# Minibinder design against a Hymenobacter STAS/SEC14 domain-containing protein

The target is a STAS/SEC14 domain-containing protein from Hymenobacter.

Target sequence: MVATDTQPVLALNDRYGAPLAEFYYLPQGRVLYVHWHGNLTADEVIRAVTEGSTLMARYPFTRVLNDKRETSGDWSEALPWLEYEWLPLAVAGGIRAIAYLLSPDLESQIVSQEFMEDIGRQVHTALFLHEEPARLWLLQQQ

Starting binder sequence: SEAEELLDEAEELIEEAENSDDPEELLEEIEELLEEAIEILEEIAEERGDYKLAKKARDQLKKLEQADKDNKEKRVRFAKLAVLISKKFLNQ

Backbone model:
Amino acid sequence: MVATDTQPVLALNDRYGAPLAEFYYLPQGRVLYVHWHGNLTADEVIRAVTEGSTLMARYPFTRVLNDKRETSGDWSEALPWLEYEWLPLAVAGGIRAIAYLLSPDLESQIVSQEFMEDIGRQVHTALFLHEEPARLWLLQQQ
Amino acid sequence: SEAEELLDEAEELIEEAENSDDPEELLEEIEELLEEAIEILEEIAEERGDYKLAKKARDQLKKLEQADKDNKEKRVRFAKLAVLISKKFLNQ
């Protein structure tokens, strides 16, 4: 659904020129779908989220779907920044729910789990293996 | 409070360090202010029996101290996070 006929509203490359993150606005459910690629580092996650946050001024998304299925790496150093700098702005901007499609890399999966534990009192969070259950869950979050 | 004054001073120096081409003395002073402030947080955390935010602030200070001295961007980020987390602890 999300990757075939839709153009991203923002596409970012890593420092080597390879794809890092493509952002798609899905009007049904007001979902920002983020397709992540490659071996993630904290610096690149922070840069991508910083640039992606500019989309809040243009698109009324309230839900985020992070697709990590093609990623690896330990981006855990980004977690304090996400919780203490990014999340307050995201909540003020209307974000109510965040879902992850899990990376096959166990190390990266653990980082997503830790993030959700850290922020789960502030926004609705959930992990999924497949896109359709994640999309359905996001639509149910108020 | 004494911890809040230390954190406010650190925050001012962090802004100055961010804009400096030679931030090493500023970053050293920031580290000293944060150490003193976080020690106070740790004493309060012990009395309350809740160490969660104090430990997170300590972790950011450790990352600042361990960071490559040539990486100003990361050092400033860790310092800012240590201040933000510490202020959150004091305001709960």

All structures and effects on binding described here are computed predictions, not experimental measurements.

Trial 1. Phe78→His + Leu84→Phe + Ile85→Val makes the modelled interaction much weaker than that of the starting design, the first incumbent. In the binder's helix 4, the original residues rest against the target's Glu77, Glu85 and Tyr84, respectively. The variant cannot be placed reliably on the target, and with three hydrophobic contacts altered together, no single mutation can be blamed.

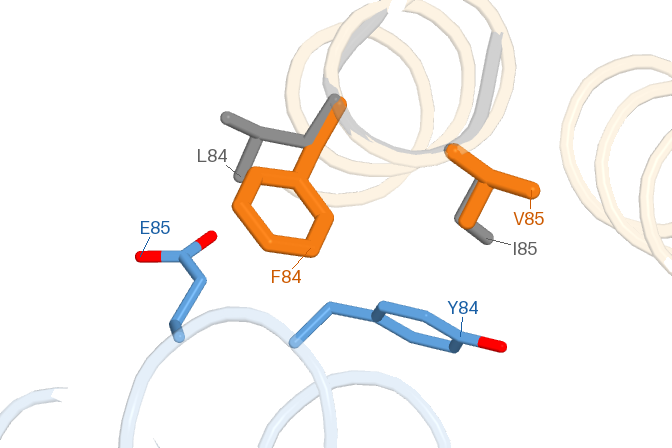
Leu84→Phe and Ile85→Val near the target's Tyr84 and Glu85, with the variant overlaid on the earlier pose (old side chains gray, new ones orange, target residues blue). Here and below, any dashes link polar atoms that lie close in one sampled model; only those that persist from model to model count as bonds in the text.

Trial 2. Arg77→Lys underperforms the incumbent by a wide margin in silico. The binder's Arg77, in helix 4, forms salt bridges with the target's Asp43 and Glu77 and lies against its Ile46 and Trp81. Lysine keeps the charge but yields no dependable binding mode, which suggests that arginine's longer reach and flat guanidinium group matter here.

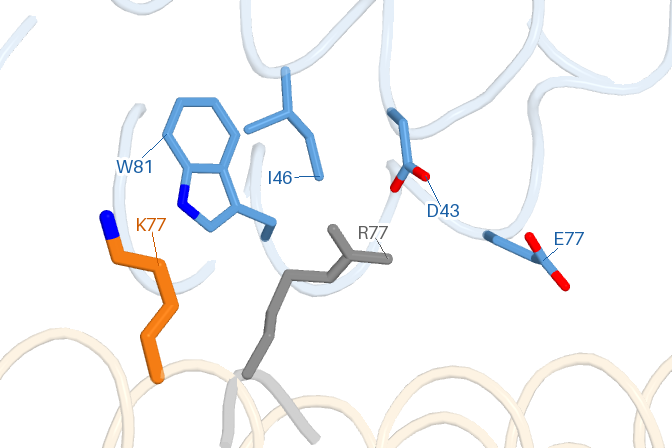
Arg77→Lys among the target's Asp43, Ile46, Glu77 and Trp81.

Trial 3. Lys74→Arg strengthens the modelled interaction and becomes the incumbent. Both side chains form a salt bridge from helix 4 to the target's Glu77, so the contacts alone do not explain the gain. Arginine can offer a carboxylate two hydrogen bonds at once, which may make the same pairing more secure.

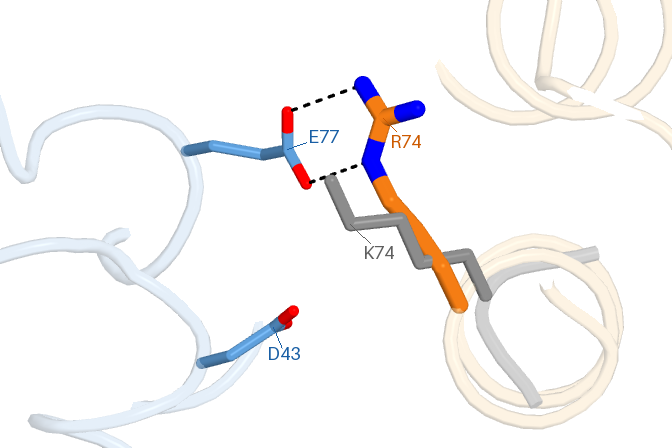
Lys74→Arg beside the target's Asp43 and Glu77.

Trial 4. With Ile85→Gly, the modelled interaction gets far weaker. The binder's Ile85 sits against the target's Tyr84, and without it the complex has no well-defined arrangement. Glycine has no side chain to cover the aromatic ring and also tends to destabilize helices, so either effect could contribute.

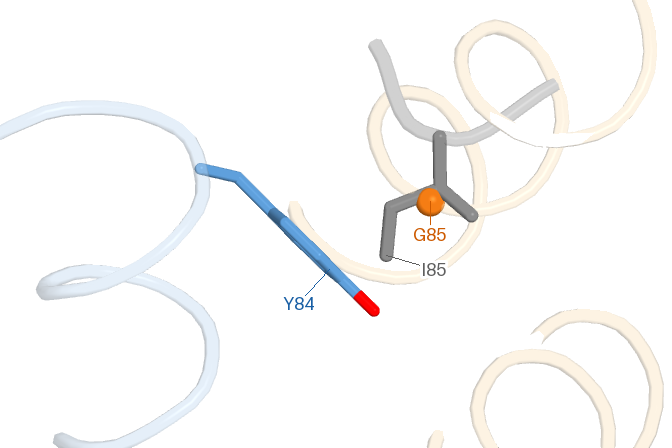
Ile85→Gly next to the target's Tyr84.

Trial 5. Gln60→Asn + Phe78→Val + Leu84→Lys heavily underperforms in silico. The incumbent's Gln60, in helix 3, touches the target's Pro80, while its Phe78 and Leu84 meet the target's Glu77 and Glu85. The variant finds no convincing placement. The two shorter side chains may leave gaps, and any attraction between the new lysine and the target's Glu85 fails to rescue the combination.

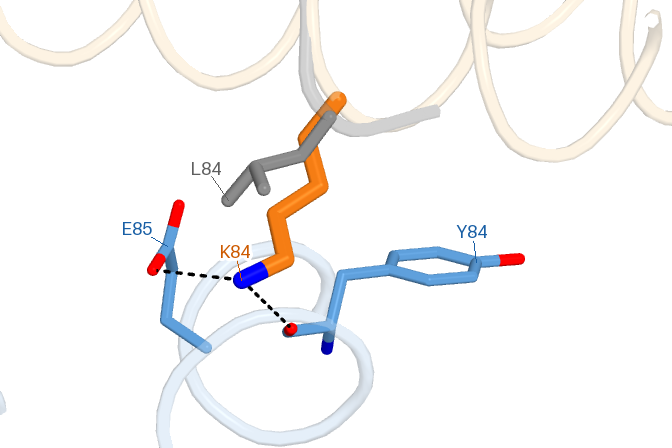
Leu84→Lys near the target's Tyr84 and Glu85.

Trial 6. Arg74→Asp sharply weakens the modelled interaction. The arginine pairs with the target's Glu77, whereas the aspartate variant cannot be positioned with any certainty. The likely cause is that the charge reversal removes a salt bridge and brings a negative charge toward an already acidic patch.

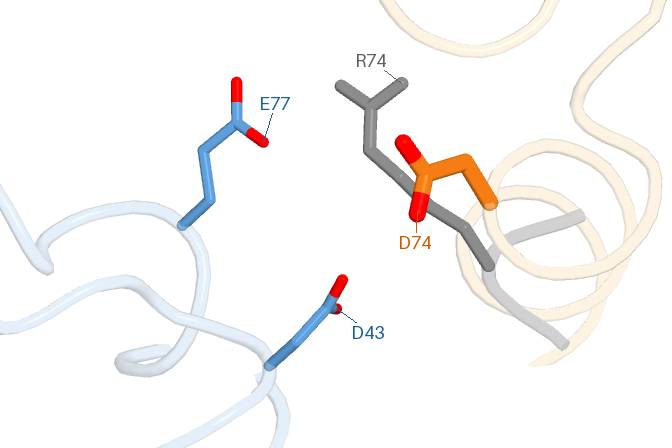
Arg74→Asp beside the target's Asp43 and Glu77.

Trial 7. Gln60→Tyr greatly underperforms the incumbent in silico. The binder's glutamine lies against the target's Pro80, and with tyrosine there the binding mode becomes uncertain. Aromatic rings often stack well on proline, but this site may lack room for a large, rigid side chain.

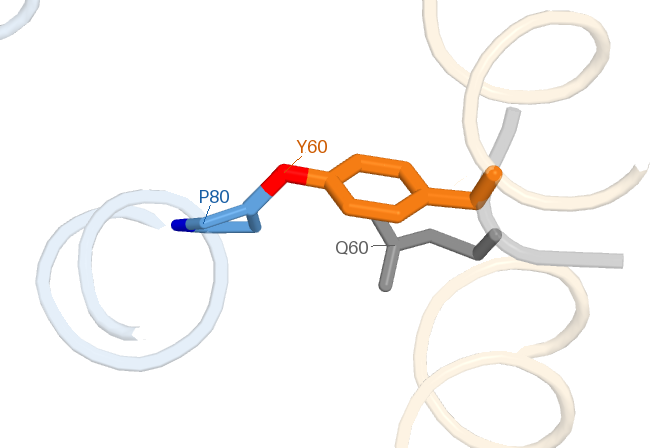
Gln60→Tyr next to the target's Pro80.

Trial 8. Lys80→Arg outperforms the incumbent in silico and takes its place. The lysine in helix 4 only grazes the target's Glu85, while the arginine settles against it. No salt bridge is predicted, so the gain plausibly comes from fuller contact by a larger side chain whose charge still suits an acidic neighbor.

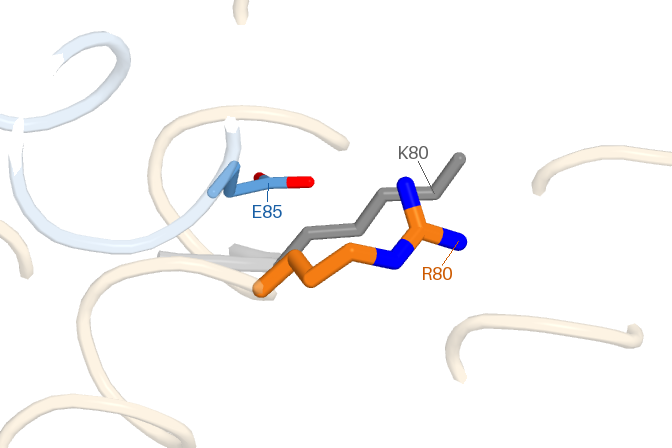
Lys80→Arg beside the target's Glu85.

Trial 9. Leu53→Phe + Arg77→Ala + Ile85→Val leaves the modelled interaction much weaker. The incumbent's Leu53, in helix 3, and Ile85 both contact the target's Tyr84, and the variant has no reliable docking position. Alanine cannot replace Arg77's salt bridges to the target's Asp43 and Glu77. That loss could be enough, although the other two mutations are not tested separately.

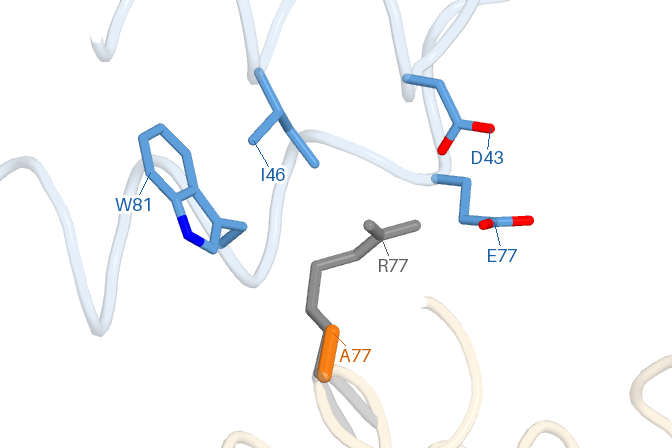
Arg77→Ala among the target's Asp43, Ile46, Glu77 and Trp81, with the variant overlaid on the earlier pose.

Trial 10. Glu47→Ala performs about as well as the incumbent in silico and is not kept. Neither residue at this helix 2 position makes a lasting contact with the target. Elsewhere, the binder's Arg74 nestles closer against the target's Glu77, without a clear benefit.

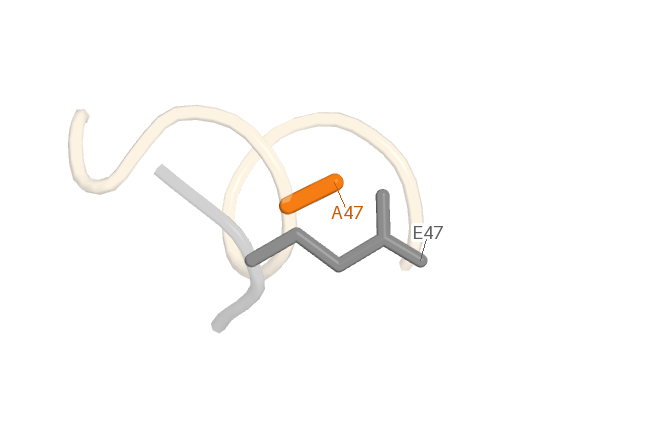
Glu47→Ala, with no target residue close enough to be drawn.

Trial 11. Under Gln60→Ala + Phe78→Ile + Leu84→Glu, the modelled interaction weakens drastically. The original residues touch the target's Pro80, Glu77 and Glu85, respectively, and the variant does not settle into a credible complex. The new glutamate may repel the target's Glu85, and the two smaller side chains may cover less surface, but these effects cannot be separated.

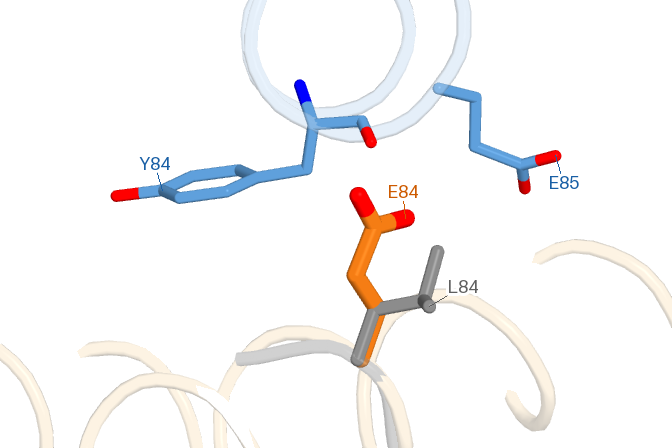
Leu84→Glu near the target's Tyr84 and Glu85, with the variant overlaid on the earlier pose.

Trial 12. Leu53→Met + Gln60→Arg + Arg77→His underperforms severely in silico. The mutations replace residues that meet the target's Tyr84, Pro80 and Asp43/Glu77 pair, and no trustworthy placement remains. Histidine is short and mostly uncharged at neutral pH, so it probably cannot bridge the two acids. The helix 3 mutations may add to the loss.

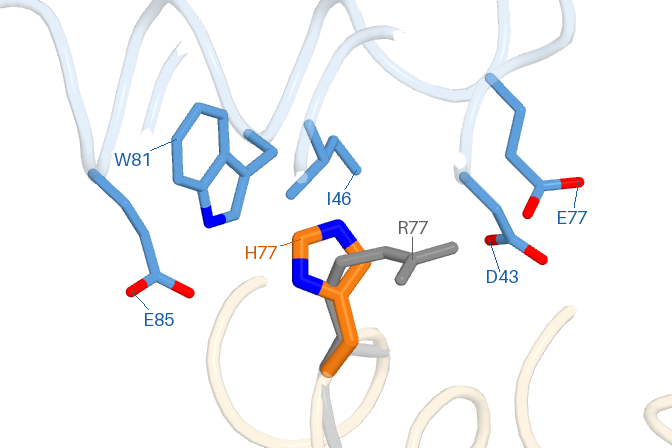
Arg77→His near the target's Asp43, Ile46, Glu77, Trp81 and Glu85, with the variant overlaid on the earlier pose.

Trial 13. Glu24→Asn leaves the modelled interaction essentially unchanged, and the incumbent stays. This helix 2 position has no persistent contact with the target before or after, which probably explains why removing its charge matters so little.

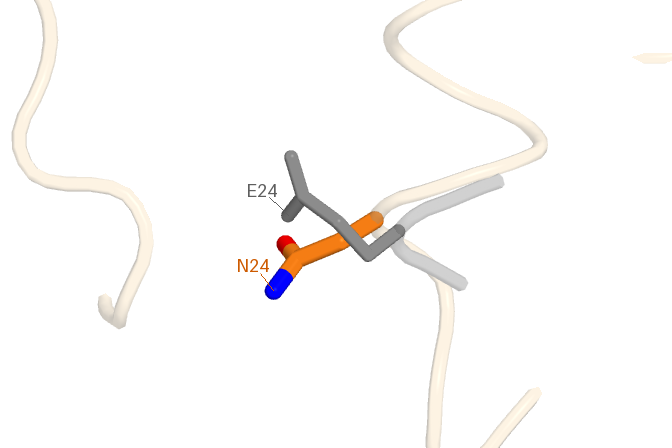
Glu24→Asn, with no target residue near enough to be shown.

Trial 14. Arg77→Gln makes the modelled interaction far weaker, and the binder's position on the target becomes uncertain. Glutamine can form hydrogen bonds, but it has no charge for salt bridges with the target's Asp43 and Glu77. Being shorter, it probably also covers less of the target's Ile46 and Trp81.

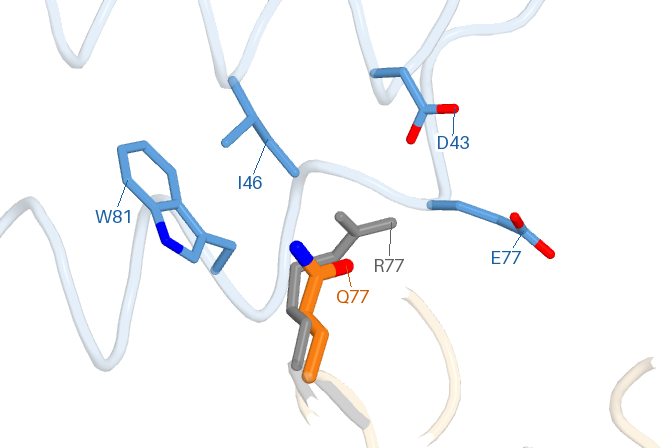
Arg77→Gln among the target's Asp43, Ile46, Glu77 and Trp81.

Trial 15. Tyr51→Thr + Lys63→Gln + Leu84→Ile outperforms the incumbent in silico, and all three mutations are carried forward. Position 51, in helix 3, makes no regular target contact with either residue. The binder's Lys63, which forms a salt bridge with the target's Glu77 in the starting design, only brushes it in the incumbent, and glutamine does the same. Isoleucine preserves leucine's contact with the target's Glu85. Meanwhile, the binder's Arg74 gains close contact with the target's Glu77, but that shift brings no clear benefit in trial 10, so the source of the improvement is unresolved.

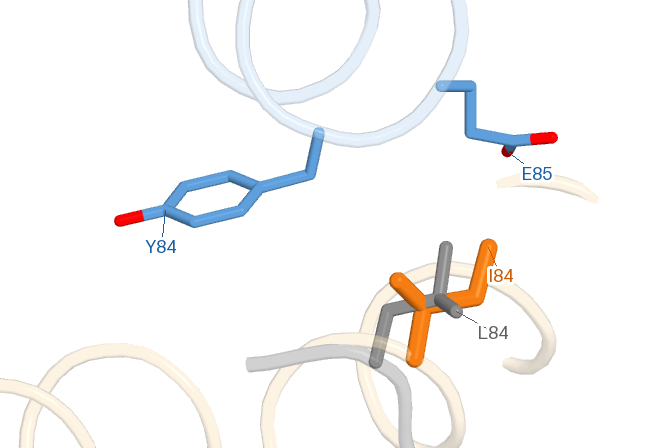
Leu84→Ile near the target's Tyr84 and Glu85.

Trial 16. Lys55→Arg is roughly neutral in silico and is not adopted. Neither side chain at this helix 3 position consistently reaches the target. The swap that helps at binder positions 74 and 80 presumably needs a partner within reach.

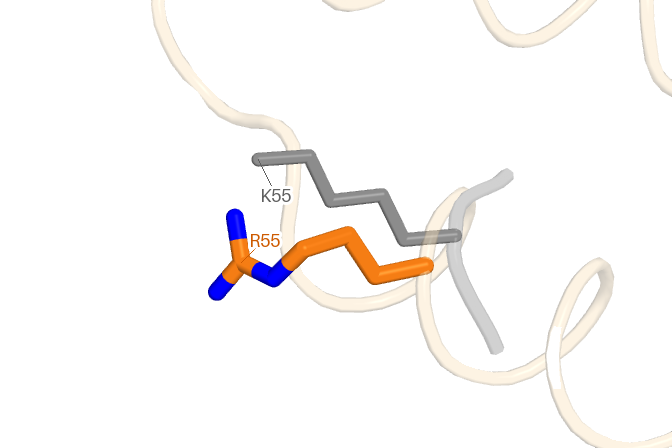
Lys55→Arg, with no target residue close enough to appear.

Trial 17. Arg77→Lys, now applied to the current incumbent, again makes the modelled interaction much weaker. This time the complex is defined well enough to show what changes. Lysine keeps both salt bridges, to the target's Asp43 and Glu77, but loses the contacts with its Ile46 and Trp81. The binder's Arg74 also stops lying snugly against the target's Glu77. Charge alone therefore seems insufficient, and arginine's fit against the nonpolar residues is likely part of its value.

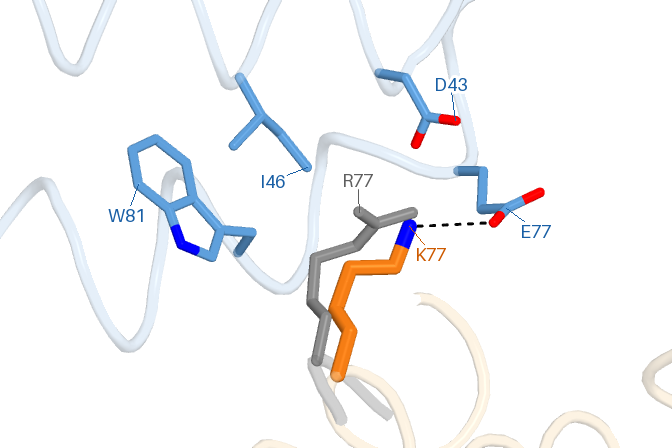
Arg77→Lys with the target's Asp43, Ile46, Glu77 and Trp81.

Trial 18. Lys56→Asn + Leu81→Arg + Ile84→Arg substantially underperforms in silico, with no reliable binding mode. In the incumbent, Lys56 in helix 3 forms a salt bridge with the target's Glu83 and both hydrogen-bonds to and leans on its Tyr84. The binder's Leu81 fits against the target's Pro80, Trp81 and Glu85, and its Ile84 also meets that glutamate. Asparagine cannot keep the salt bridge, and two bulky, charged arginines may disrupt the close nonpolar fit. The share of each mutation is unknown.

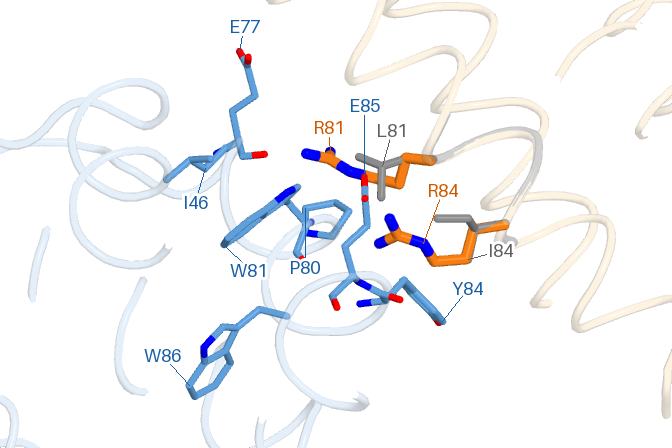
Leu81→Arg and Ile84→Arg near the target's Pro80, Trp81, Tyr84 and Glu85, with the variant overlaid on the earlier pose.

Trial 19. Ala37→Val + Ala54→Glu + Phe78→Ile weakens the modelled interaction and is not kept. Binder positions 37 and 54, in helices 2 and 3, have no stable target contacts in either design. Phe78 rests against the target's Glu77, whereas isoleucine scarcely reaches it, and the binder's Arg74 loses its close fit against the same glutamate. The missing ring is the most direct explanation, though the other two mutations could affect the binder's fold.

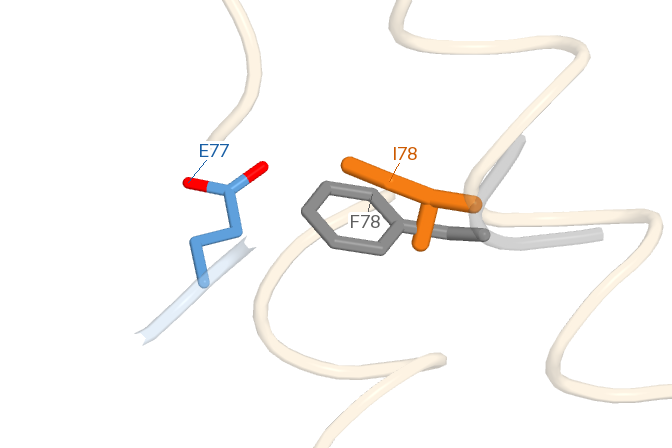
Phe78→Ile next to the target's Glu77.

The best design is the incumbent from trial 15, which carries Tyr51→Thr + Lys63→Gln + Lys74→Arg + Lys80→Arg + Leu84→Ile. It far outperforms the starting design in silico, and its interface is predicted with confidence.

Final binder sequence: SEAEELLDEAEELIEEAENSDDPEELLEEIEELLEEAIEILEEIAEERGDTKLAKKARDQLKQLEQADKDNKERRVRFARLAVIISKKFLNQ

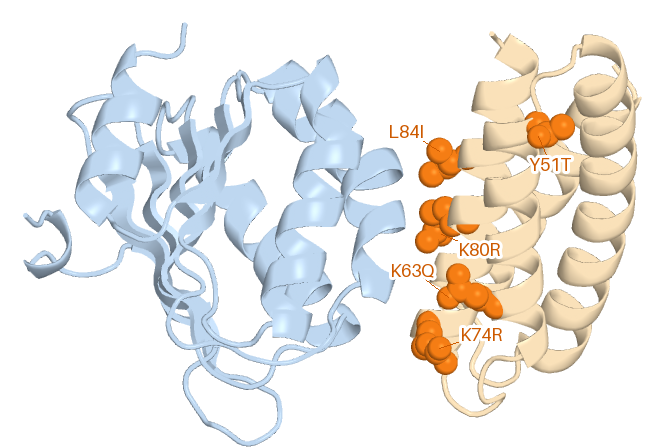
The whole final complex, with the target in pale blue, the binder in pale orange and the side chains that differ from the start as orange spheres.

The predictions favor a binder whose helices 3 and 4 bring positive charge to this target's acidic residues and close nonpolar contact to the residues between them. Binder position 77 needs arginine, which bridges the target's Asp43 and Glu77 while covering its Ile46 and Trp81. Arginine is also preferred over lysine at binder position 74, facing the target's Glu77, and at position 80, facing its Glu85.

The target's Tyr84 is surrounded by the binder's Leu53, Lys56, Ile85 and Lys88, with Lys56 also pairing with the target's Glu83. The binder's Leu81 covers the target's Pro80, Trp81 and Glu85, and its Gln60 meets that same proline. The predictions also favor keeping phenylalanine at binder position 78 and an aliphatic residue, isoleucine or leucine, at 84, although the evidence for these two positions comes only from combined mutations.

The clearest things to avoid in the binder are replacing Arg77, even with lysine, and introducing aspartate at 74, glycine at 85 or tyrosine at 60. Charged residues at 81 or 84 appear only in combinations that do poorly, so they call for caution. Single mutations away from the interface, at binder positions 24, 47 and 55, make little difference to predicted binding.